Q: How does a binder grip a site made largely of prolines and small hydrophobic side chains, with a few charges at its edges? That is the problem on this STAS domain-containing protein.

The target, possibly one domain of the protein: MPSPSQRHEGSGPRVGAPAPAAAPEPEPKPALTAQPLCDRPGARLSGSCDLDTRPILCAALGAVTRIPGQVVHLDLSAVVHVDPAAVAALVQATATVTGQGRRLLLHHPPYSLRRLVEMFPDECAALEVAA

The starting minibinder, 85 residues long: MAGLSPEERERLKREALRVLRELRRGENPTEGMSAAEIERLVEFVRENREEVAGYFDSEEDFQIGYEELKFLAQQKRQQEEAAAA

Backbone model:
């Protein structure tokens, strides 16, 4: 007599994860990164601020507004591009920090950011660029 | 890393999900955690990205929480190294 199939127990639903694959895929390298500064409260951004990297920017700014210190620093020296939505996010993050009675200083803004500040001075009035 | 029992893996997954969800709500559950504990969650999420991301309403929601967790891990590590110096 042949044994019954023992694979019918696999008919149950999988755990609520959408991808139960055994091997993890390599994580793609993001076009924007943020790292804490070593010498002062703040972060360094590296790469491009655009629609594709917007979640990374939002996460970095959220973390930066929580960094303790009367002055928090955002180093933009490795940022190659900033779109208008990213400027709005920077304005909002600065306003948040100002509302806490603190200052957020932007260092080495790229040309694209300086252009947008020049074009929209009222909208960018909250931003504080370091000398 | 490999070597977790199924029970340990499930506990670590639940902890990672709790931390990521709390971060997305604007809380900071990592203040009471060591750098090593945070780094372990980051490693788990990195190795199990698609599984963990599946518990979130969107890839964007997951990615924002995950990127913040990575930043907080780096920050806590720097704090612990500075305190040990």
């Amino acid at each position: 007599m042949p044994s019954p199939s023992q694979r019918h127990e696999g008919s149950g639903p999988r755990v609520g994860a959408p991808a139960p694959a055994a091997a993890p895929e390599p994580e793609p390298k993001p076009a924007l990164t943020a790292q804490p500064l070593c010498d002062r409260p703040g972060a360094r951004l590296s790469g491009s601020c655009d629609l594709d990297t917007r979640p990374i920017l939002c996460a970095a700014l959220g973390a930066v507004t929580r960094i303790p210190g009367q002055v928090v620093h955002l180093d933009l020296s490795a940022v190659v591009h900033v779109d208008p939505a990213a400027v709005a996010a920077l304005v909002q993050a600065t306003a948040t920090v100002t509302g806490q009675g603190r200052r957020l200083l932007l260092h080495h803004p790229p040309y694209s950011l300086r252009r947008l500040v020049e074009m929209f001075p009222d909208e960018c009035a909250a931003l504080e660029v370091a000398a | 890393m490999a070597g977790l029992s199924p029970e340990e893996r499930e506990r670590l997954k639940r902890e990672a999900l709790r931390v990521l969800r709390e971060l997305r709500r604007g809380e900071n559950p990592t203040e009471g955690m060591s750098a090593a504990e945070i780094e372990r969650l980051v490693e788990f999420v990195r190795e199990n990205r698609e599984e963990v991301a599946g518990y979130f309403d969107s890839e964007e929601d997951f990615q924002i929480g995950y990127e913040e967790l990575k930043f907080l891990a780096q920050q806590k590590r720097q704090q612990e190294e500075a305190a040990a110096a």

A: It needs to cover nonpolar surface without stranding polar groups. All structures and outcomes here are predictions, with no measured affinities behind them.

Q: Each trial mutates the parent, the best binder so far. The first is I64A in helix 4, where isoleucine touches target P55 and A59. What happens?

A: It ranks better and becomes the parent. The pose shifts: A64 meets target P55 and I56, and binder R49 loses its salt bridge to target E27. The smaller side chain may let the helix settle differently.

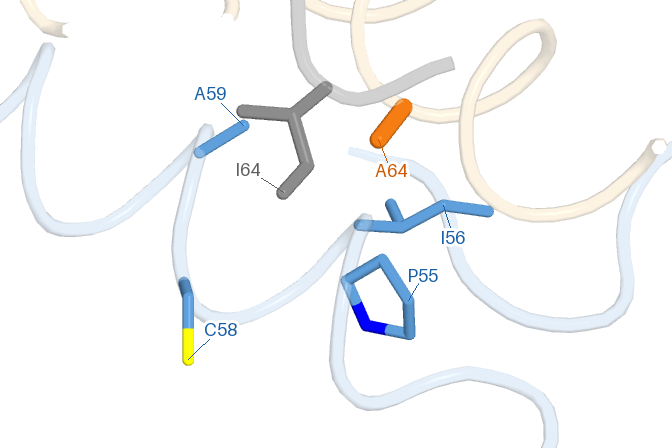
I64A, with the old side chain gray, the new one orange, and target P55, I56, C58 and A59 blue. Each close-up shows one of several predicted models, with close polar atoms joined by dashes; the text follows the consensus of the predictions, so the two can differ.

Q: And Q63L next door? That glutamine now rests on target P30 and I56.

A: This ranks worse. Leucine meets target P55 in a shifted pose, and binder A64 loses its contacts, which may be the cost.

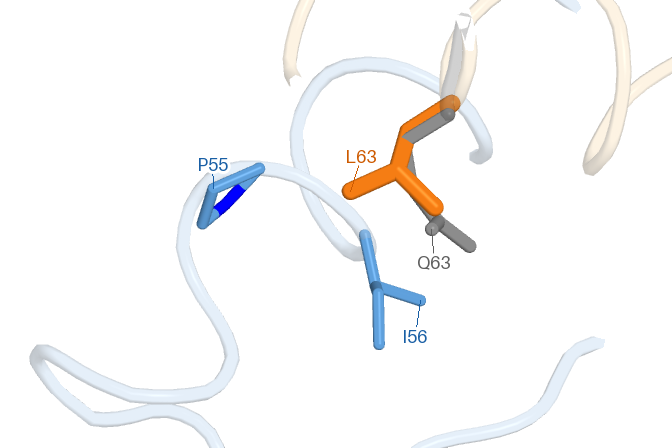
Q63L near target P55 and I56, with the old binder overlaid on the new pose.

Q: What about R46K in helix 2, where arginine lies against target E27?

A: The ranking hardly moves, so the parent stays. Lysine only grazes that glutamate, suggesting that close packing here matters little.

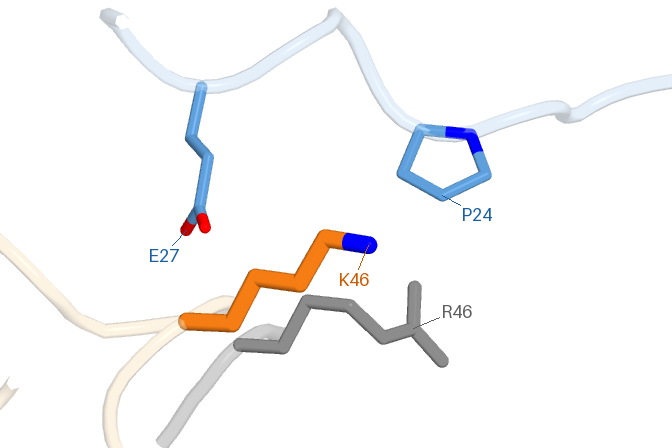
R46K beside target P24 and E27.

Q: In helix 4, E67 touches target P30 and I56. How does E67N fare?

A: Far worse, with no reliable placement of the binder. Glutamate's length or charge may matter, but there are no new contacts to judge by.

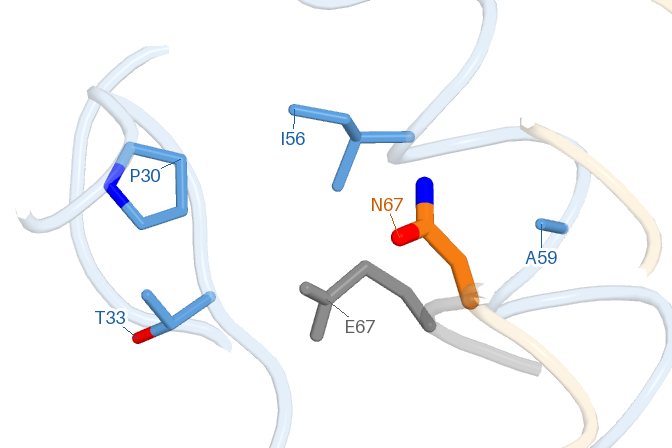
E67N with target P30, T33, I56 and A59.

Q: E60N+Q74H changes two helix 4 residues, one brushing target D52 and P55, the other against target P36. The result?

A: The pair is predicted to impair binding. N60 meets target P55 and H74 keeps P36, but binder A64 loses target I56 and binder E68 loses target A59. Neither mutation can be blamed alone.

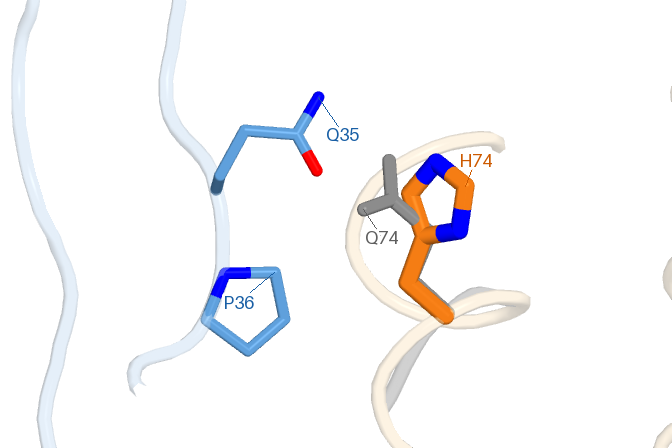
Q74H beside target Q35 and P36.

Q: And E60D+Q74F, at those same positions?

A: It ranks far worse and yields no dependable pose. The shorter acid, the bulky ring or both could be responsible.

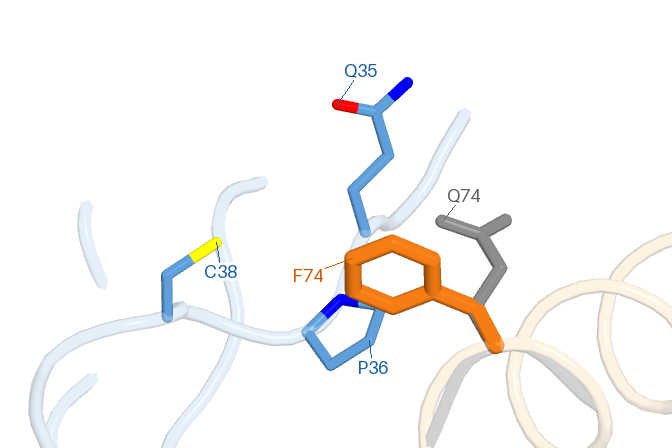
Q74F, overlaid on the earlier pose, near target Q35, P36 and C38.

Q: Farther along helix 4, Q78 sits on target P36. What does Q78M do?

A: It is predicted to improve binding and is carried forward. Methionine touches target P36 and C38, so its flexible nonpolar chain probably covers more of this edge.

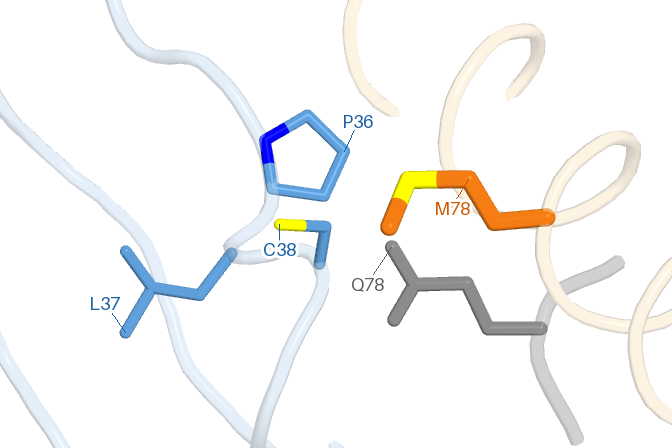
Q78M with target P36, L37 and C38.

Q: What of R49P+E67F+E68Q? R49, in helix 3, touches target P28; E67 touches target P30 and I56; E68 meets target A59 and forms a salt bridge with target R66.

A: The combination ranks far worse, and its pose is uncertain. Proline may disturb the helix, and glutamine cannot keep the salt bridge, but the effects are inseparable.

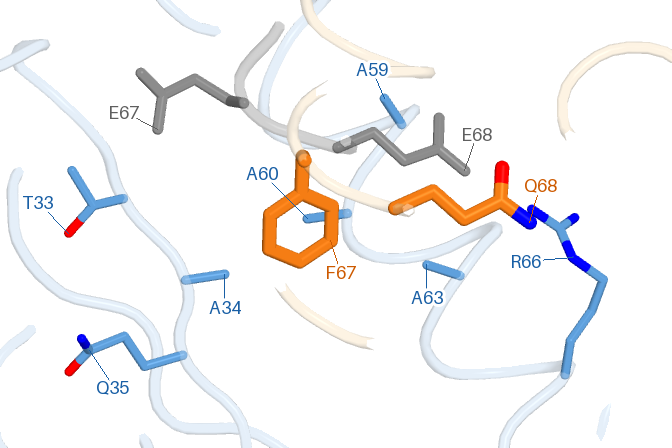
E67F+E68Q near target A34, A59, A63 and R66.

Q: How about L72F+Q75Y in helix 4? L72 has no lasting contact, while Q75 touches target P36.

A: This ranks better, and both mutations join the parent. F72 lies against target A63 and R66, and Y75 spans target P36 and I67. The backbones of binder L23 and E27 also gain hydrogen bonds to target R66. Together, the rings plausibly widen the buried patch.

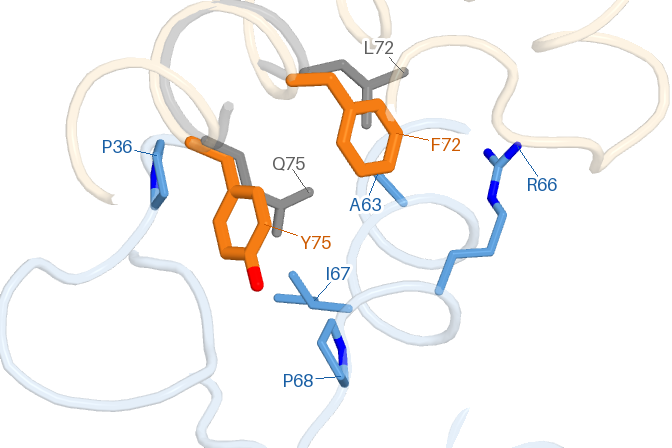
L72F+Q75Y with target P36, A63, R66 and I67.

Q: Then L23W, in helix 1, where the backbone bonds to target R66?

A: It is predicted to impair binding greatly. Tryptophan keeps the bond and leans on that arginine, but binder R46 and Y66 lose target E27. Its bulk may unsettle the fit elsewhere.

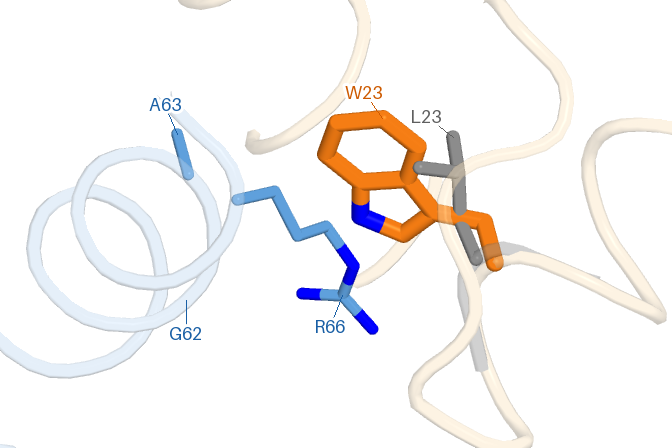
L23W near target G62, A63 and R66, with the old binder overlaid on the new pose.

Q: Next is E37Q+A64I+M78Q. E37, in helix 2, has no steady partner, A64 now only skims target P55 and A59, and M78 touches target P36 and C38.

A: The trio ranks better and becomes the parent. Q37 still lacks a partner, I64 covers target P55, C58 and A59, and Q78 keeps methionine's contacts while hydrogen bonding to the backbone of target P36. Either restored residue could help, though no mutation is isolated.

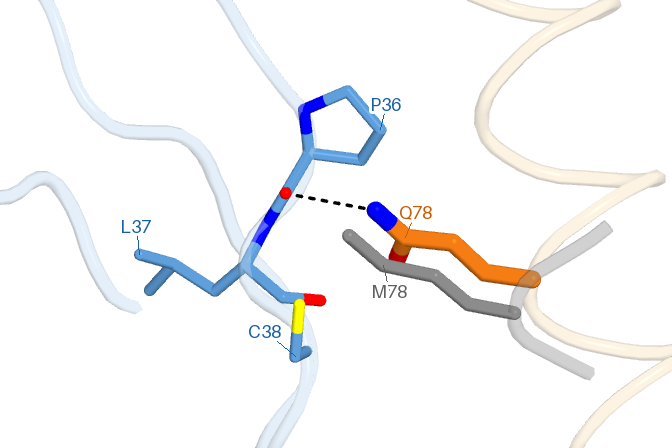
M78Q beside target P36, L37 and C38.

Q: What does L23P do, given that leucine's backbone bond to target R66?

A: It ranks worse. The bond disappears, and binder F72 also loses that arginine. Proline probably distorts the backbone that helps position it.

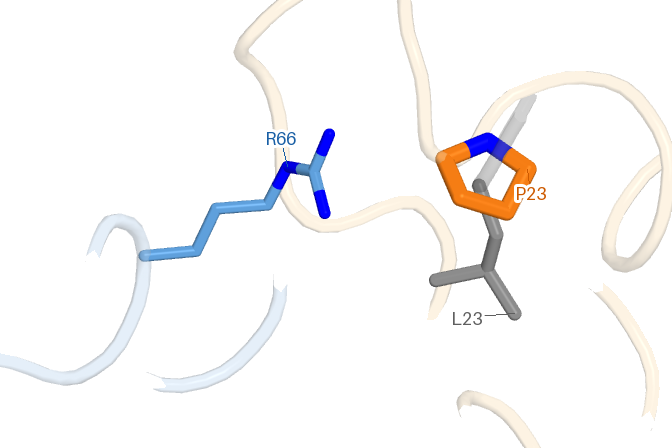
L23P and target R66, with the old binder overlaid on the new pose.

Q: And I64A+Q74E? I64 covers target P55, C58 and A59, and Q74 touches target P36.

A: The pair ranks worse. E74 keeps its contact, but alanine scarcely reaches target P55 and A59. Since I64A ranks better in the first trial, either its effect depends on the surrounding interface or the new charge is costly.

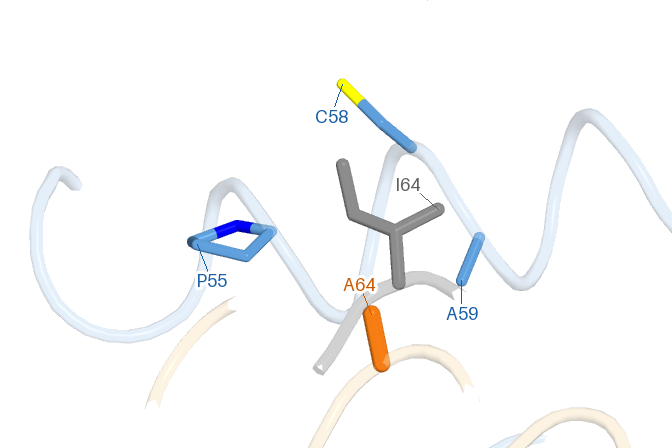
I64A facing target P55, C58 and A59.

Q: E31H alters a binder loop residue that just brushes target R66. Any effect?

A: It ranks about level, leaving the parent unchanged. Histidine finds no stable contact, so the position seems peripheral.

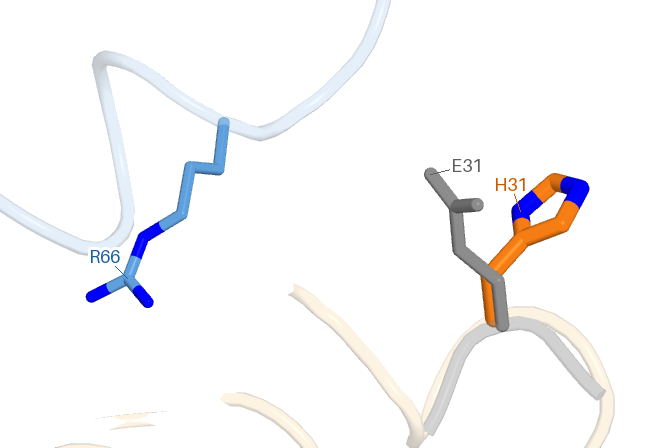
E31H near target R66.

Q: How does L23Q+E27D+Q78W do? Binder L23 and loop residue E27 bond to target R66 through their backbones, and Q78 holds target P36 and C38.

A: It ranks far worse. All these hydrogen bonds vanish, W78 retains only target C38, and binder F72 loses target R66. Loosening both regions at once may explain the drop.

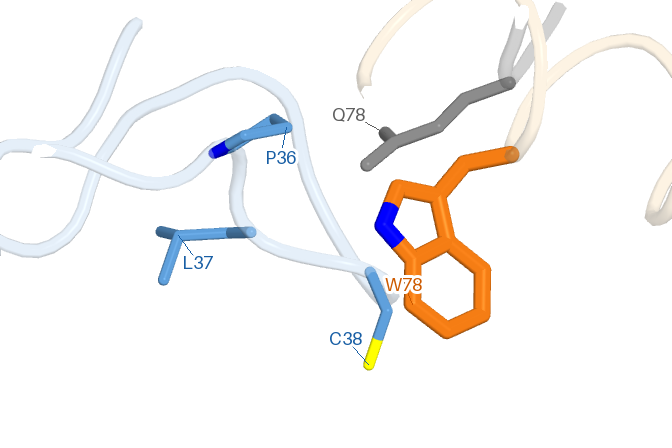
Q78W with target P36, L37 and C38.

Q: F71, in helix 4, nestles among target A34, Q35, P36, A43 and A63. What about F71L+Q78A, which also replaces the glutamine bonded to target P36?

A: It is predicted to impair binding severely. Leucine gains target A60 but misses A43, and A78 has no steady contact. Both shortened side chains may contribute.

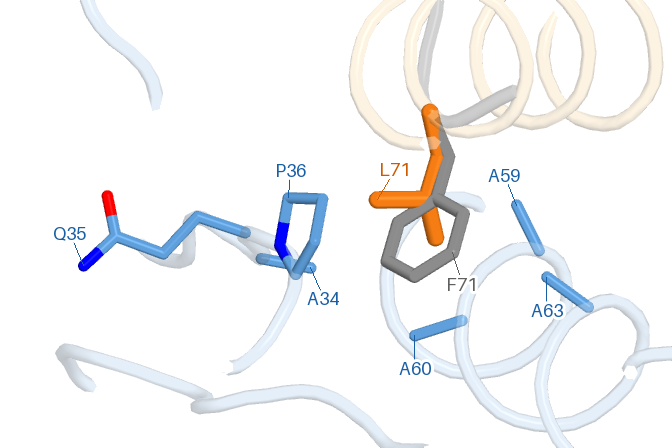
F71L among target A34, P36, A60 and A63, with the old binder overlaid on the new pose.

Q: And F71V alone, in that same pocket?

A: That ranks far worse too. Valine reaches only target A63, suggesting that the ring is needed to bridge the target's helix and strands.

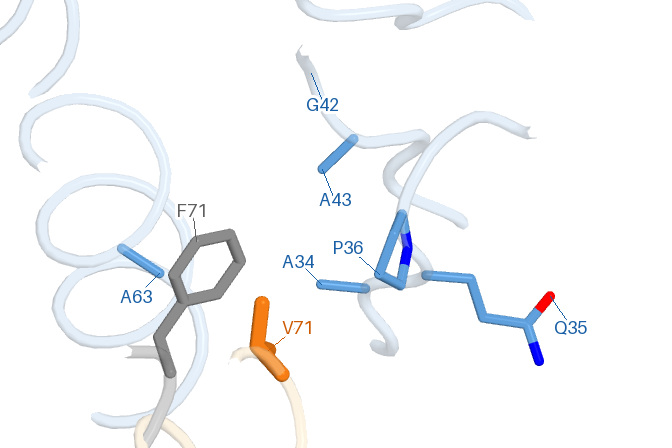
F71V with target A34, Q35, P36, A43 and A63.

Q: What happens with E27D+E67K+F71L? Binder E27 bonds to target R66, E67 touches target I56, and F71 fills the pocket.

A: The design ranks far worse and adopts a different pose. K67 meets target A88 and V91, while L71 meets target V87, A88, F120 and E123. Charge reversal and loss of the ring may together disfavor the original site.

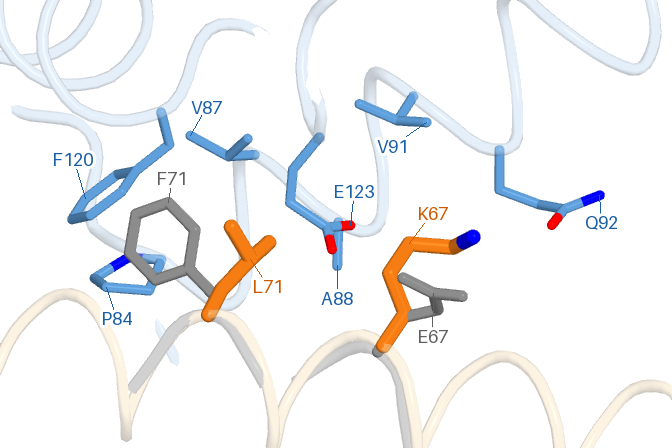
E67K+F71L near target V87, A88, V91 and F120, with the old binder overlaid on the new pose.

Q: Which design is best overall?

A: The parent produced by E37Q+A64I+M78Q, which ranks far better than the start and has a confidently predicted interface. Positions 64 and 78 are back to their starting residues, so the net change is E37Q+L72F+Q75Y.

Its sequence: MAGLSPEERERLKREALRVLRELRRGENPTEGMSAAQIERLVEFVRENREEVAGYFDSEEDFQIGYEELKFFAQYKRQQEEAAAA

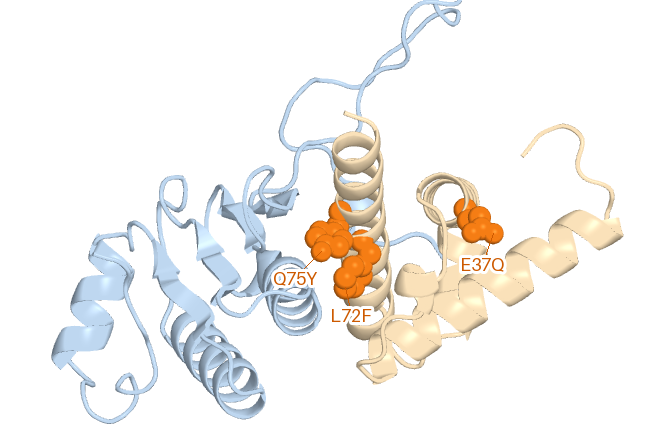
The final complex, with the target pale blue, the binder pale orange and side chains that differ from the start as orange spheres.

Q: So what does this target want from a binder?

A: The predictions favor an interface carried by helix 4, with F71 between the target's strands and helix, and aromatic F72 and Y75 extending over target A63, R66, P36 and I67. In that setting they favor hydrophobic I64 against the target helix, glutamate at 67, and Q78 bonding to the backbone of target P36. Target R66 is held by a salt bridge from binder E68 and by the backbones of binder L23 and E27.

They disfavor shrinking binder F71, asparagine at 67, and tryptophan or proline at 23. Replacing binder Q74 also ranks worse, though it only ever changes alongside other mutations.